Our target is a bacterial protein with a Roadblock/LAMTOR2 domain.

Here is its sequence: MYQILSELNKTSGITGSMLVGQDGIVIAADLHSGIQDDTVGALASSIISSVQKSLEMLKQTPLRQVTVEASQGKFFLTDVEVGVLVVTTEPSVNMGLVRLEIKNAAAKLKNR

The site combines a helical face, running from G96 to K108, with the neighboring stretch from E7 to T15 and loop residues including H32, E90 and N94.

We start from an antibody Fv with these chains: VH: EVKLVESGGGLVKPGGSLKLSCAASGFTFSSHYMSWVRQTPEKRLEWVATINNDGDSFYSLDSVKGRFTFFRDNARNTLYLQMSSLRSEDTAMYFCSRHKTGIGLDYWGQGTLVTVSS VL: DVLMTQTPLSLPVGLGDQASISCRSSQSLLSSRGNNYLEWYLQKPGQSPKLLIYKASNRFSGVPDRFSGSGSGTDFTLKISRVEAEDLGVYYCFQFFYDQNTFGGGTKLEIK

Predicted complex (target, then binder):
């Protein structure tokens, strides 16, 4: 798991990655040094839960990915069965490359 | 030795279609991302697309979205580019290239020429 | 799209001389983790492009040590300490840090 995150972080524009369990607890992390792992894990769990509930009300399940754009960067939250893959990026980033790398990493996590 | 050989180029009228192939050997094709890059008659290089190792995801140059489809056959070690609705600005030498994460486009084929002319 | 501007467009040089090629990007290629995502390629006459430098300053495997890359942010330089006949061709800089990956316009290195 950490090896998958470490390889993902080699991608241009990715600043960190983390795997959060379905219970919201951090399984593995390789984040930028200014951010607490458990804080990001709790926020990711909260965001996923909220969006999942909204999609169920709209009959638009299952949730595949949430993208959050903030002033300091972007967060990508991807369901990977064992939990949520969280990827952090630069504010301006190659979205095509990042999404392609996330899909590859998610597939590796699902096949373990 | 890494080897990439493009084929399928030719002369085509505007609005026409072509399918390019890139035969790969000398490396584990299915574990590498692949790219298409084209060179115009003015010698300008343009990245066209990058496809992941399983072939289920790609991203591309905005001007070719909806006209070009990218896919690969890992059992045959072959990369494909299906072009449609071709325009004169698509005239170029088309290269396939291996993409290595963290490094770049480390090996290139010789190219195949596509000419779009009335 | 990120504009990559190369100067000069043509660089006549004597064998054994130092050559210096500039690439300027319209946006910074420096990541928050300290990497500059800028590549240099050489296309020799009648050949396909070949990778020389990645991450602004790292020589690719098999590239002679007379090639060196430097710079940060928006301003990058490729230097050839002692030009040889096999160094002739067109040099391109390339970025994939931002969406819509872009090459520079090229710099032709030729013998005067």
């Amino acid at each position: 798991m950490y090896q998958i995150l470490s390889e993902l972080n080699k991608t241009s524009g990715i600043t960190g990655s983390m795997l959060v369990g379905q219970d919201g607890i951090v399984i593995a992390a390789d984040l930028h040094s200014g951010i607490q792992d458990d804080t990001v894990g709790a926020l990711a769990s909260s965001i996923i839960s909220s969006v999942q509930k909204s999609l169920e009300m709209l009959k638009q399940t299952p949730l595949r990915q949430v993208t959050v754009e903030a002033s300091q960067g972007k967060f990508f939250l991807t369901d990977v069965e064992v939990g949520v893959l969280v990827v952090t990026t630069e504010p301006s980033v190659n979205m095509g490359l990042v999404r392609l790398e996330i899909k590859n990493a998610a597939a590796k996590l699902k096949n373990r | 030795e890494v080897k990439l050989v493009e084929s399928g180029g030719g002369l085509v009228k505007p609005g026409g279609s072509l399918k390019l192939s890139c035969a790969a050997s000398g490396f584990t094709f299915s574990s590498h991302y692949m790219s298409w890059v084209r060179q115009t008659p003015e010698k300008r290089l343009e990245w066209v697309a990058t496809i992941n190792n399983d072939g289920d995801s790609f991203y591309s140059l905005d001007s070719v979205k909806g006209r070009f489809t990218f896919f690969r056959d890992n059992a045959r070690n072959t990369l494909y580019l299906q072009m449609s609705s071709l325009r004169s600005e698509d005239t170029a030498m088309y290269f396939c290239s291996r993409h290595k994460t963290g490094i770049g486009l480390d090996y290139w084929g010789q190219g195949t020429l596509v000419t779009v002319s009335s | 799209d990120v504009l990559m501007t190369q100067t000069p467009l043509s660089l006549p040089v004597g064998l054994g001389d130092q050559a210096s090629i500039s690439c300027r990007s319209s946006q910074s290629l420096l990541s928050s983790r300290g990497n500059n995502y800028l590549e240099w390629y050489l296309q020799k006459p009648g050949q396909s492009p070949k990778l020389l430098i990645y991450k602004a300053s790292n020589r690719f495997s098999g590239v002679p040590d007379r090639f060196s890359g430097s710079g940060s942010g928006t301003d990058f330089t490729l230097k050839i300490s002692r030009v040889e006949a096999e160094d002739l061709g067109v040099y391109y800089c390339f970025q994939f840090f931002y969406d819509q990956n872009t090459f520079g316009g090229g710099t032709k290195l030729e013998i005067k």

Antibody residues carry H: for the heavy chain or L: for the light, and target residues have no prefix. Numbering is sequential along each chain. All the structures and binding effects we discuss are computed, and none has been tested by experiment. Each step mutates the best design so far, which we call the baseline.

We begin in CDR-L3 with L:D99->R, and the predicted result for binding is a large loss relative to the baseline. The aspartate rests against N94. Arginine is longer and reverses the charge, and either change could be at fault, but the variant cannot be placed reliably on the target, so we have no new contacts to judge by.

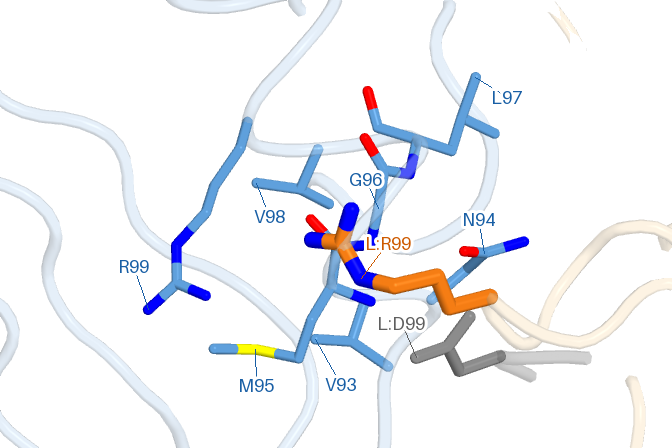
L:D99->R overlaid on the earlier pose near N94, with the old side chain gray, the new one orange and target residues blue. In every panel, a dashed line is a polar contact in that particular model; the text counts only contacts that most of the models share.

Compared with the baseline, the binder carrying L:F96->T shows a large loss of predicted affinity. This CDR-L3 phenylalanine lies against S12 and L97, while its backbone hydrogen-bonds to N94. The variant's position is again uncertain, but a small, polar threonine probably cannot cover the surface that the ring does.

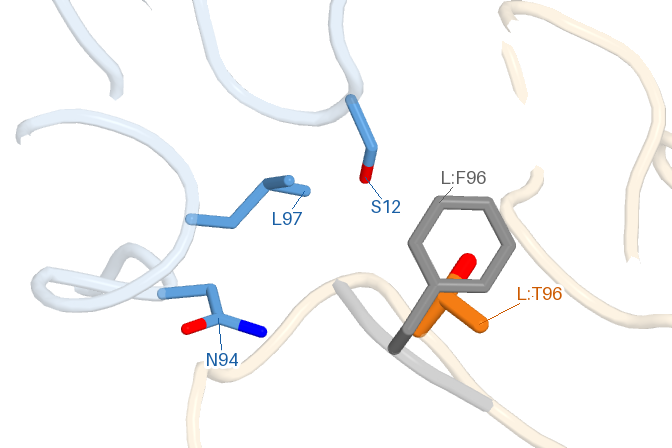
L:F96->T overlaid on the earlier pose, beside S12, N94 and L97.

The H:D56->W variant, in CDR-H2, is expected to bind the target far worse. The aspartate touches K103 and hydrogen-bonds to it through the backbone. Tryptophan adds bulk and removes a negative charge beside a lysine, though without a trustworthy model of the complex these remain guesses at the cause.

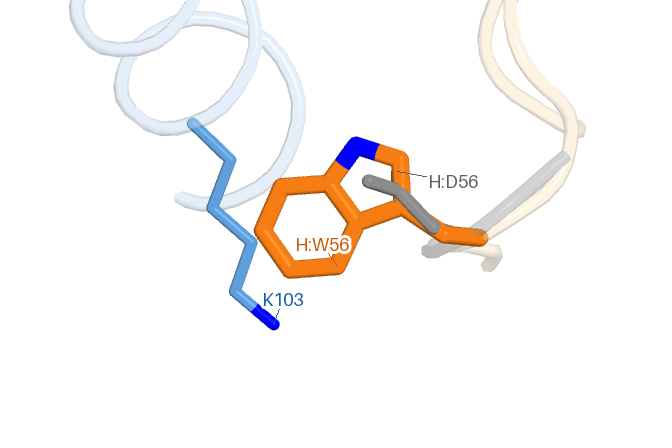
H:D56->W and the target's K103.

For predicted binding, H:Y33->H in CDR-H1 is highly beneficial. Tyrosine contacts L100, E101 and N104, with hydrogen bonds to the latter two. Histidine keeps those neighbors and the bond to E101, but gives up the bond to N104. Meanwhile, H:T101 in CDR-H3 gains contact with K10 and E101, which suggests that the smaller ring lets the heavy chain settle closer. This variant becomes our baseline.

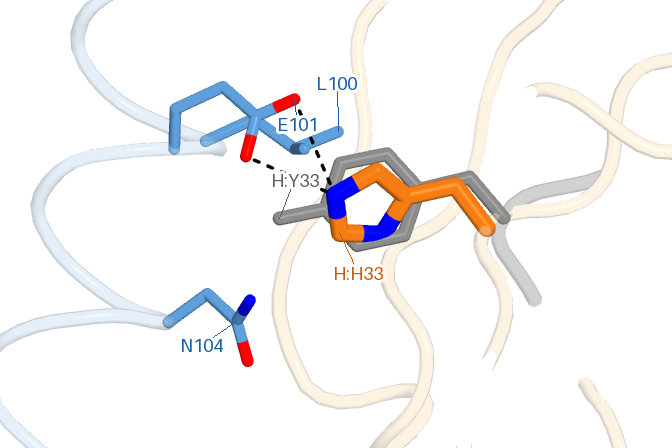
H:Y33->H among L100, E101 and N104.

Next we examine L:R33->K in CDR-L1, and the prediction is parity with the baseline. Arginine touches T15 and H32, whereas lysine keeps the charge but touches only T15. The contact with H32 seems dispensable, and we keep arginine.

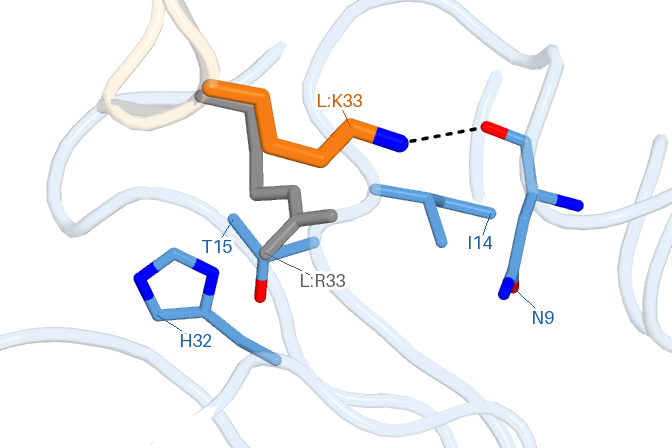
L:R33->K with N9, I14, T15 and H32.

Against the baseline, H:S57->F shows essentially no change in computed affinity. This CDR-H2 serine only grazes L100 and K103. Phenylalanine lies against both and reaches R99, but H:D56 loses its backbone hydrogen bond to K103. The gains and the loss may cancel.

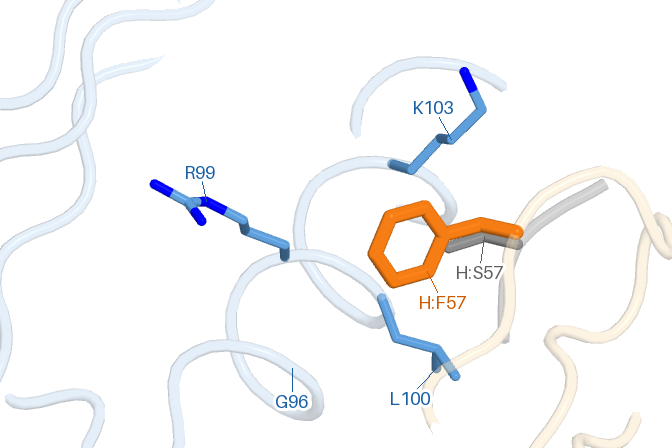
H:S57->F with G96, R99, L100 and K103.

At the same position, the H:S57->V variant is predicted to bind about as well as the baseline. Valine also meets L100 and K103, and H:D56 trades its backbone bond to K103 for a salt bridge. Extra nonpolar contact here seems to buy little, so serine stays.

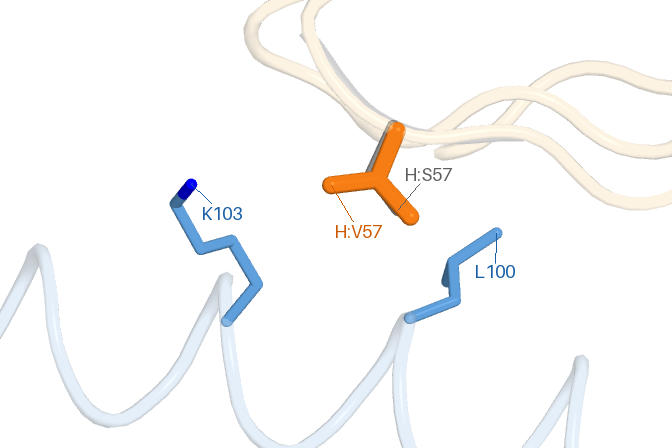
H:S57->V beside L100 and K103.

Back in CDR-L1, L:R33->E is inconsequential for modeled binding. Glutamate leaves T15 but still touches H32 and now hydrogen-bonds to it. Since even reversing the charge makes little difference, the target probably has no strong electrostatic preference here.

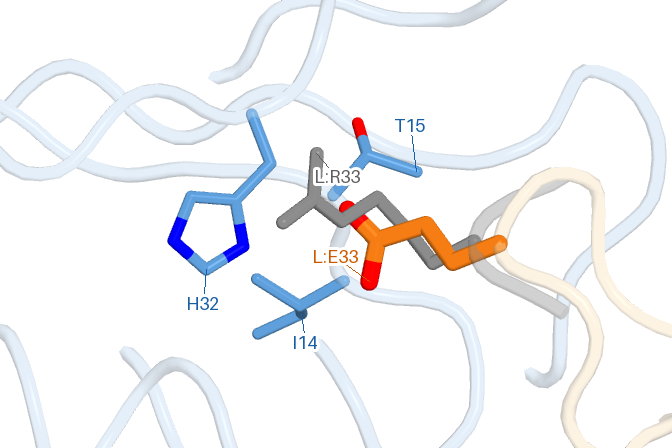
L:R33->E with I14, T15 and H32.

In the same loop we examine L:Y37->W, and the computed result is a gain over the baseline. Both rings rest against S12, and the broader indole may cover this part of the target's loop more fully. L:R33 also gains a hydrogen bond to the backbone of N9, although the contacts alone do not settle the cause. We carry the tryptophan forward alongside H:H33.

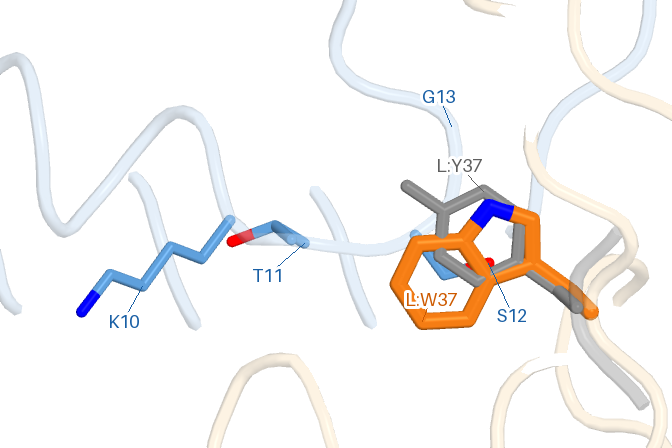
L:Y37->W beside K10, T11, S12 and G13.

Relative to this new baseline, H:Y59->S shows a loss of predicted affinity. This CDR-H2 tyrosine hydrogen-bonds to N94 and spreads across N94, G96, L97 and L100, while serine reaches only G96. CDR-L3 picks up backbone-mediated hydrogen bonds, from L:Y98 to N94 and from L:D99 to M95, but these apparently cannot replace a ring covering the leucines.

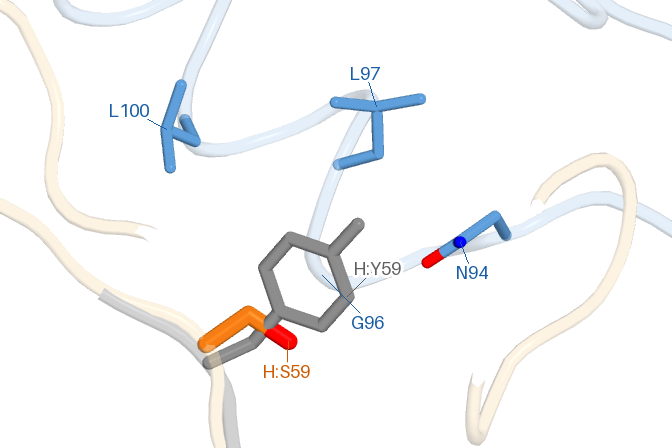
H:Y59->S with N94, G96, L97 and L100.

The H:T101->E variant is expected to bind far worse. Threonine touches K10, T11 and E101, and hydrogen-bonds to E101. Glutamate bonds to T11 instead, loses K10, and brings its negative charge close to that of the target's E101. Repulsion is the likely cause, and a new bond from L:D99 to the M95 backbone does not make up for it.

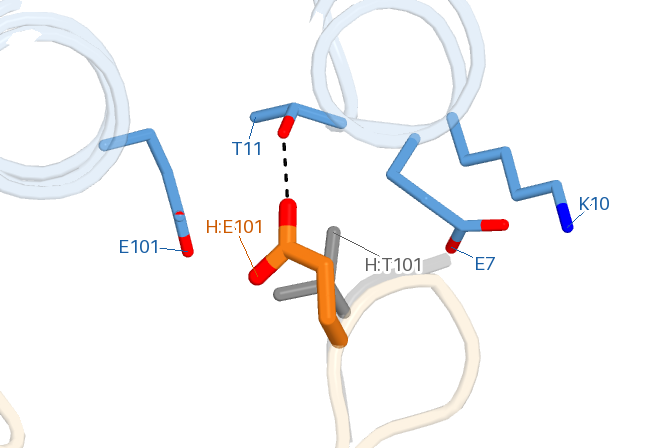
H:T101->E with the target's E7, K10, T11 and E101.

For predicted binding, L:N101->D in CDR-L3 makes little difference. Asparagine and aspartate have similar shapes, and each hydrogen-bonds to N94, which probably explains the tolerance. L:R33 slips away from H32 at no evident cost, and the baseline stands.

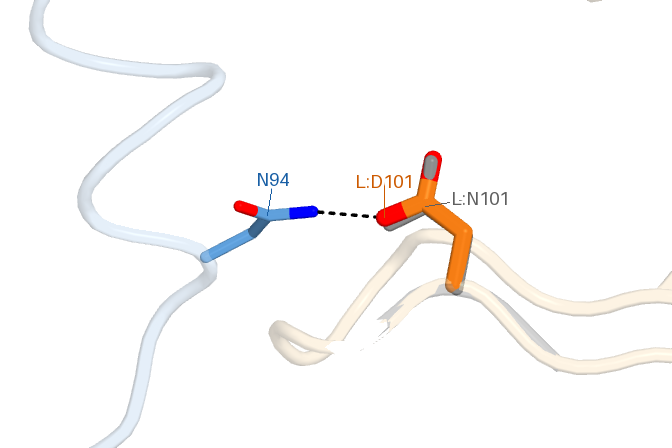
L:N101->D and the target's N94.

Now we examine L:S32->P in CDR-L1, and the modeled result is a large loss. Serine hydrogen-bonds to E90 through both its backbone and its side chain. Proline has neither a backbone NH nor a hydroxyl to donate, so it merely touches E90, and it may also distort the loop. L:R33 loses H32 too, but we have seen that tolerated, so the missing bonds to E90 are the better explanation.

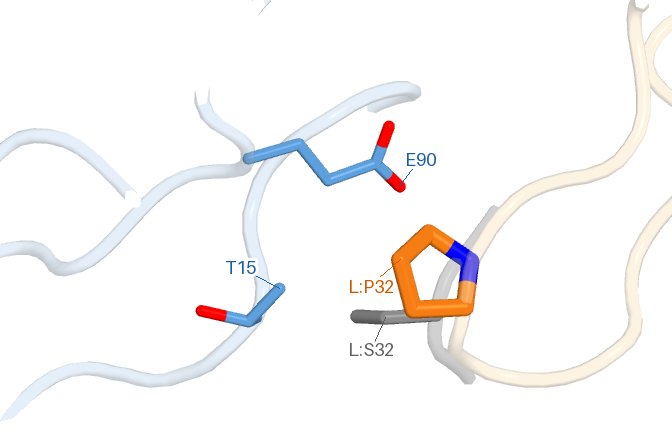
L:S32->P beside T15 and E90.

Compared with the baseline, L:R33->N shows no real change in expected affinity. The shorter asparagine gives up T15, H32 and the bond to the N9 backbone, and only brushes E90. That makes the N9 bond an unlikely source of the gain we saw with L:W37. Arginine stays.

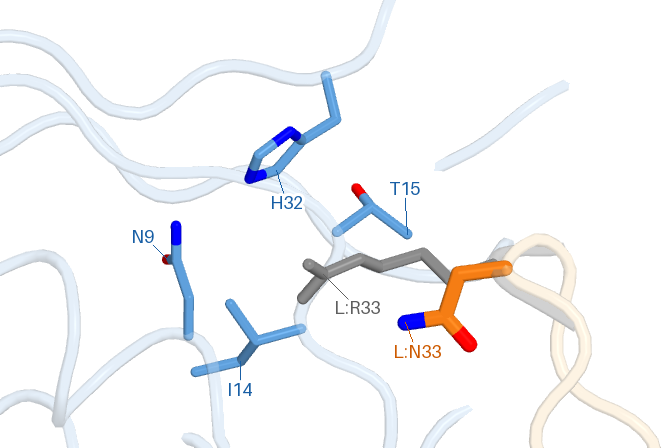
L:R33->N with N9, I14, T15 and H32.

Returning to CDR-H1, the H:H33->N variant is predicted to bind better. Asparagine gives up the ring's packing against L100, E101 and N104, but keeps the hydrogen bond to E101 and adds a bond to N104. Nearby, H:N52 gains a bond to N104, and H:N53 moves against N104, bonding through its backbone instead of its side chain. H:D56 loses its backbone bond to K103. The compact amide seems to allow a better polar network around N104, and we keep it.

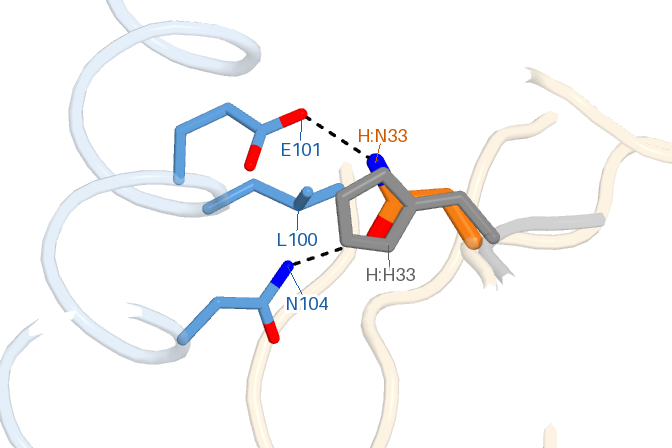
H:H33->N among L100, E101 and N104.

Our best design therefore differs from the start by H:Y33->N, reached through histidine, and L:Y37->W. It is predicted to bind far better than the starting antibody, and its interface is modeled with confidence.

Here are its chains: VH: EVKLVESGGGLVKPGGSLKLSCAASGFTFSSHNMSWVRQTPEKRLEWVATINNDGDSFYSLDSVKGRFTFFRDNARNTLYLQMSSLRSEDTAMYFCSRHKTGIGLDYWGQGTLVTVSS VL: DVLMTQTPLSLPVGLGDQASISCRSSQSLLSSRGNNWLEWYLQKPGQSPKLLIYKASNRFSGVPDRFSGSGSGTDFTLKISRVEAEDLGVYYCFQFFYDQNTFGGGTKLEIK

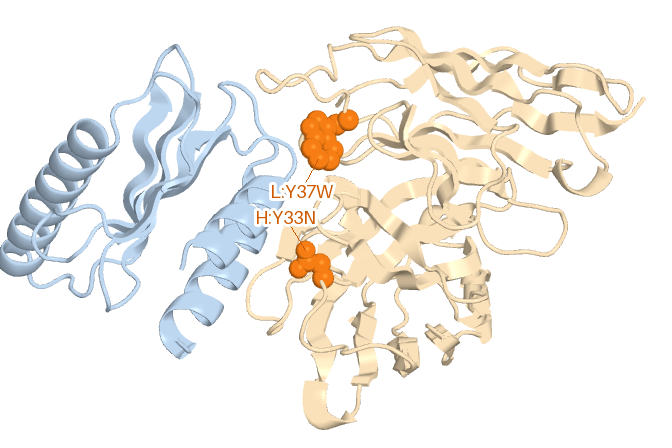
The whole final complex, with the target pale blue, the binder pale orange and the side chains that differ from the start as orange spheres.

So what does this target want? Along the helix, the predictions favor small, neutral hydrogen-bonding side chains: asparagine at H:33 for E101 and N104, supported by H:N52 and H:N53, and threonine at H:101. They favor aromatic rings around S12, L97 and L100, supplied by L:W37, L:F96 and H:Y59. E90 is best met by the hydroxyl and backbone of L:S32, and N94 by hydrogen bonds from H:Y59, the CDR-L3 backbone and asparagine or aspartate at L:101. L:33 and H:57 tolerate every replacement tried, with little to gain.

The predictions argue against a negative charge at H:101 beside the target's E101, proline at L:32, and small polar replacements for L:F96 or H:Y59. They also favor keeping the aspartates at L:99 and H:56 over arginine and tryptophan, respectively, though the reasons there are less certain.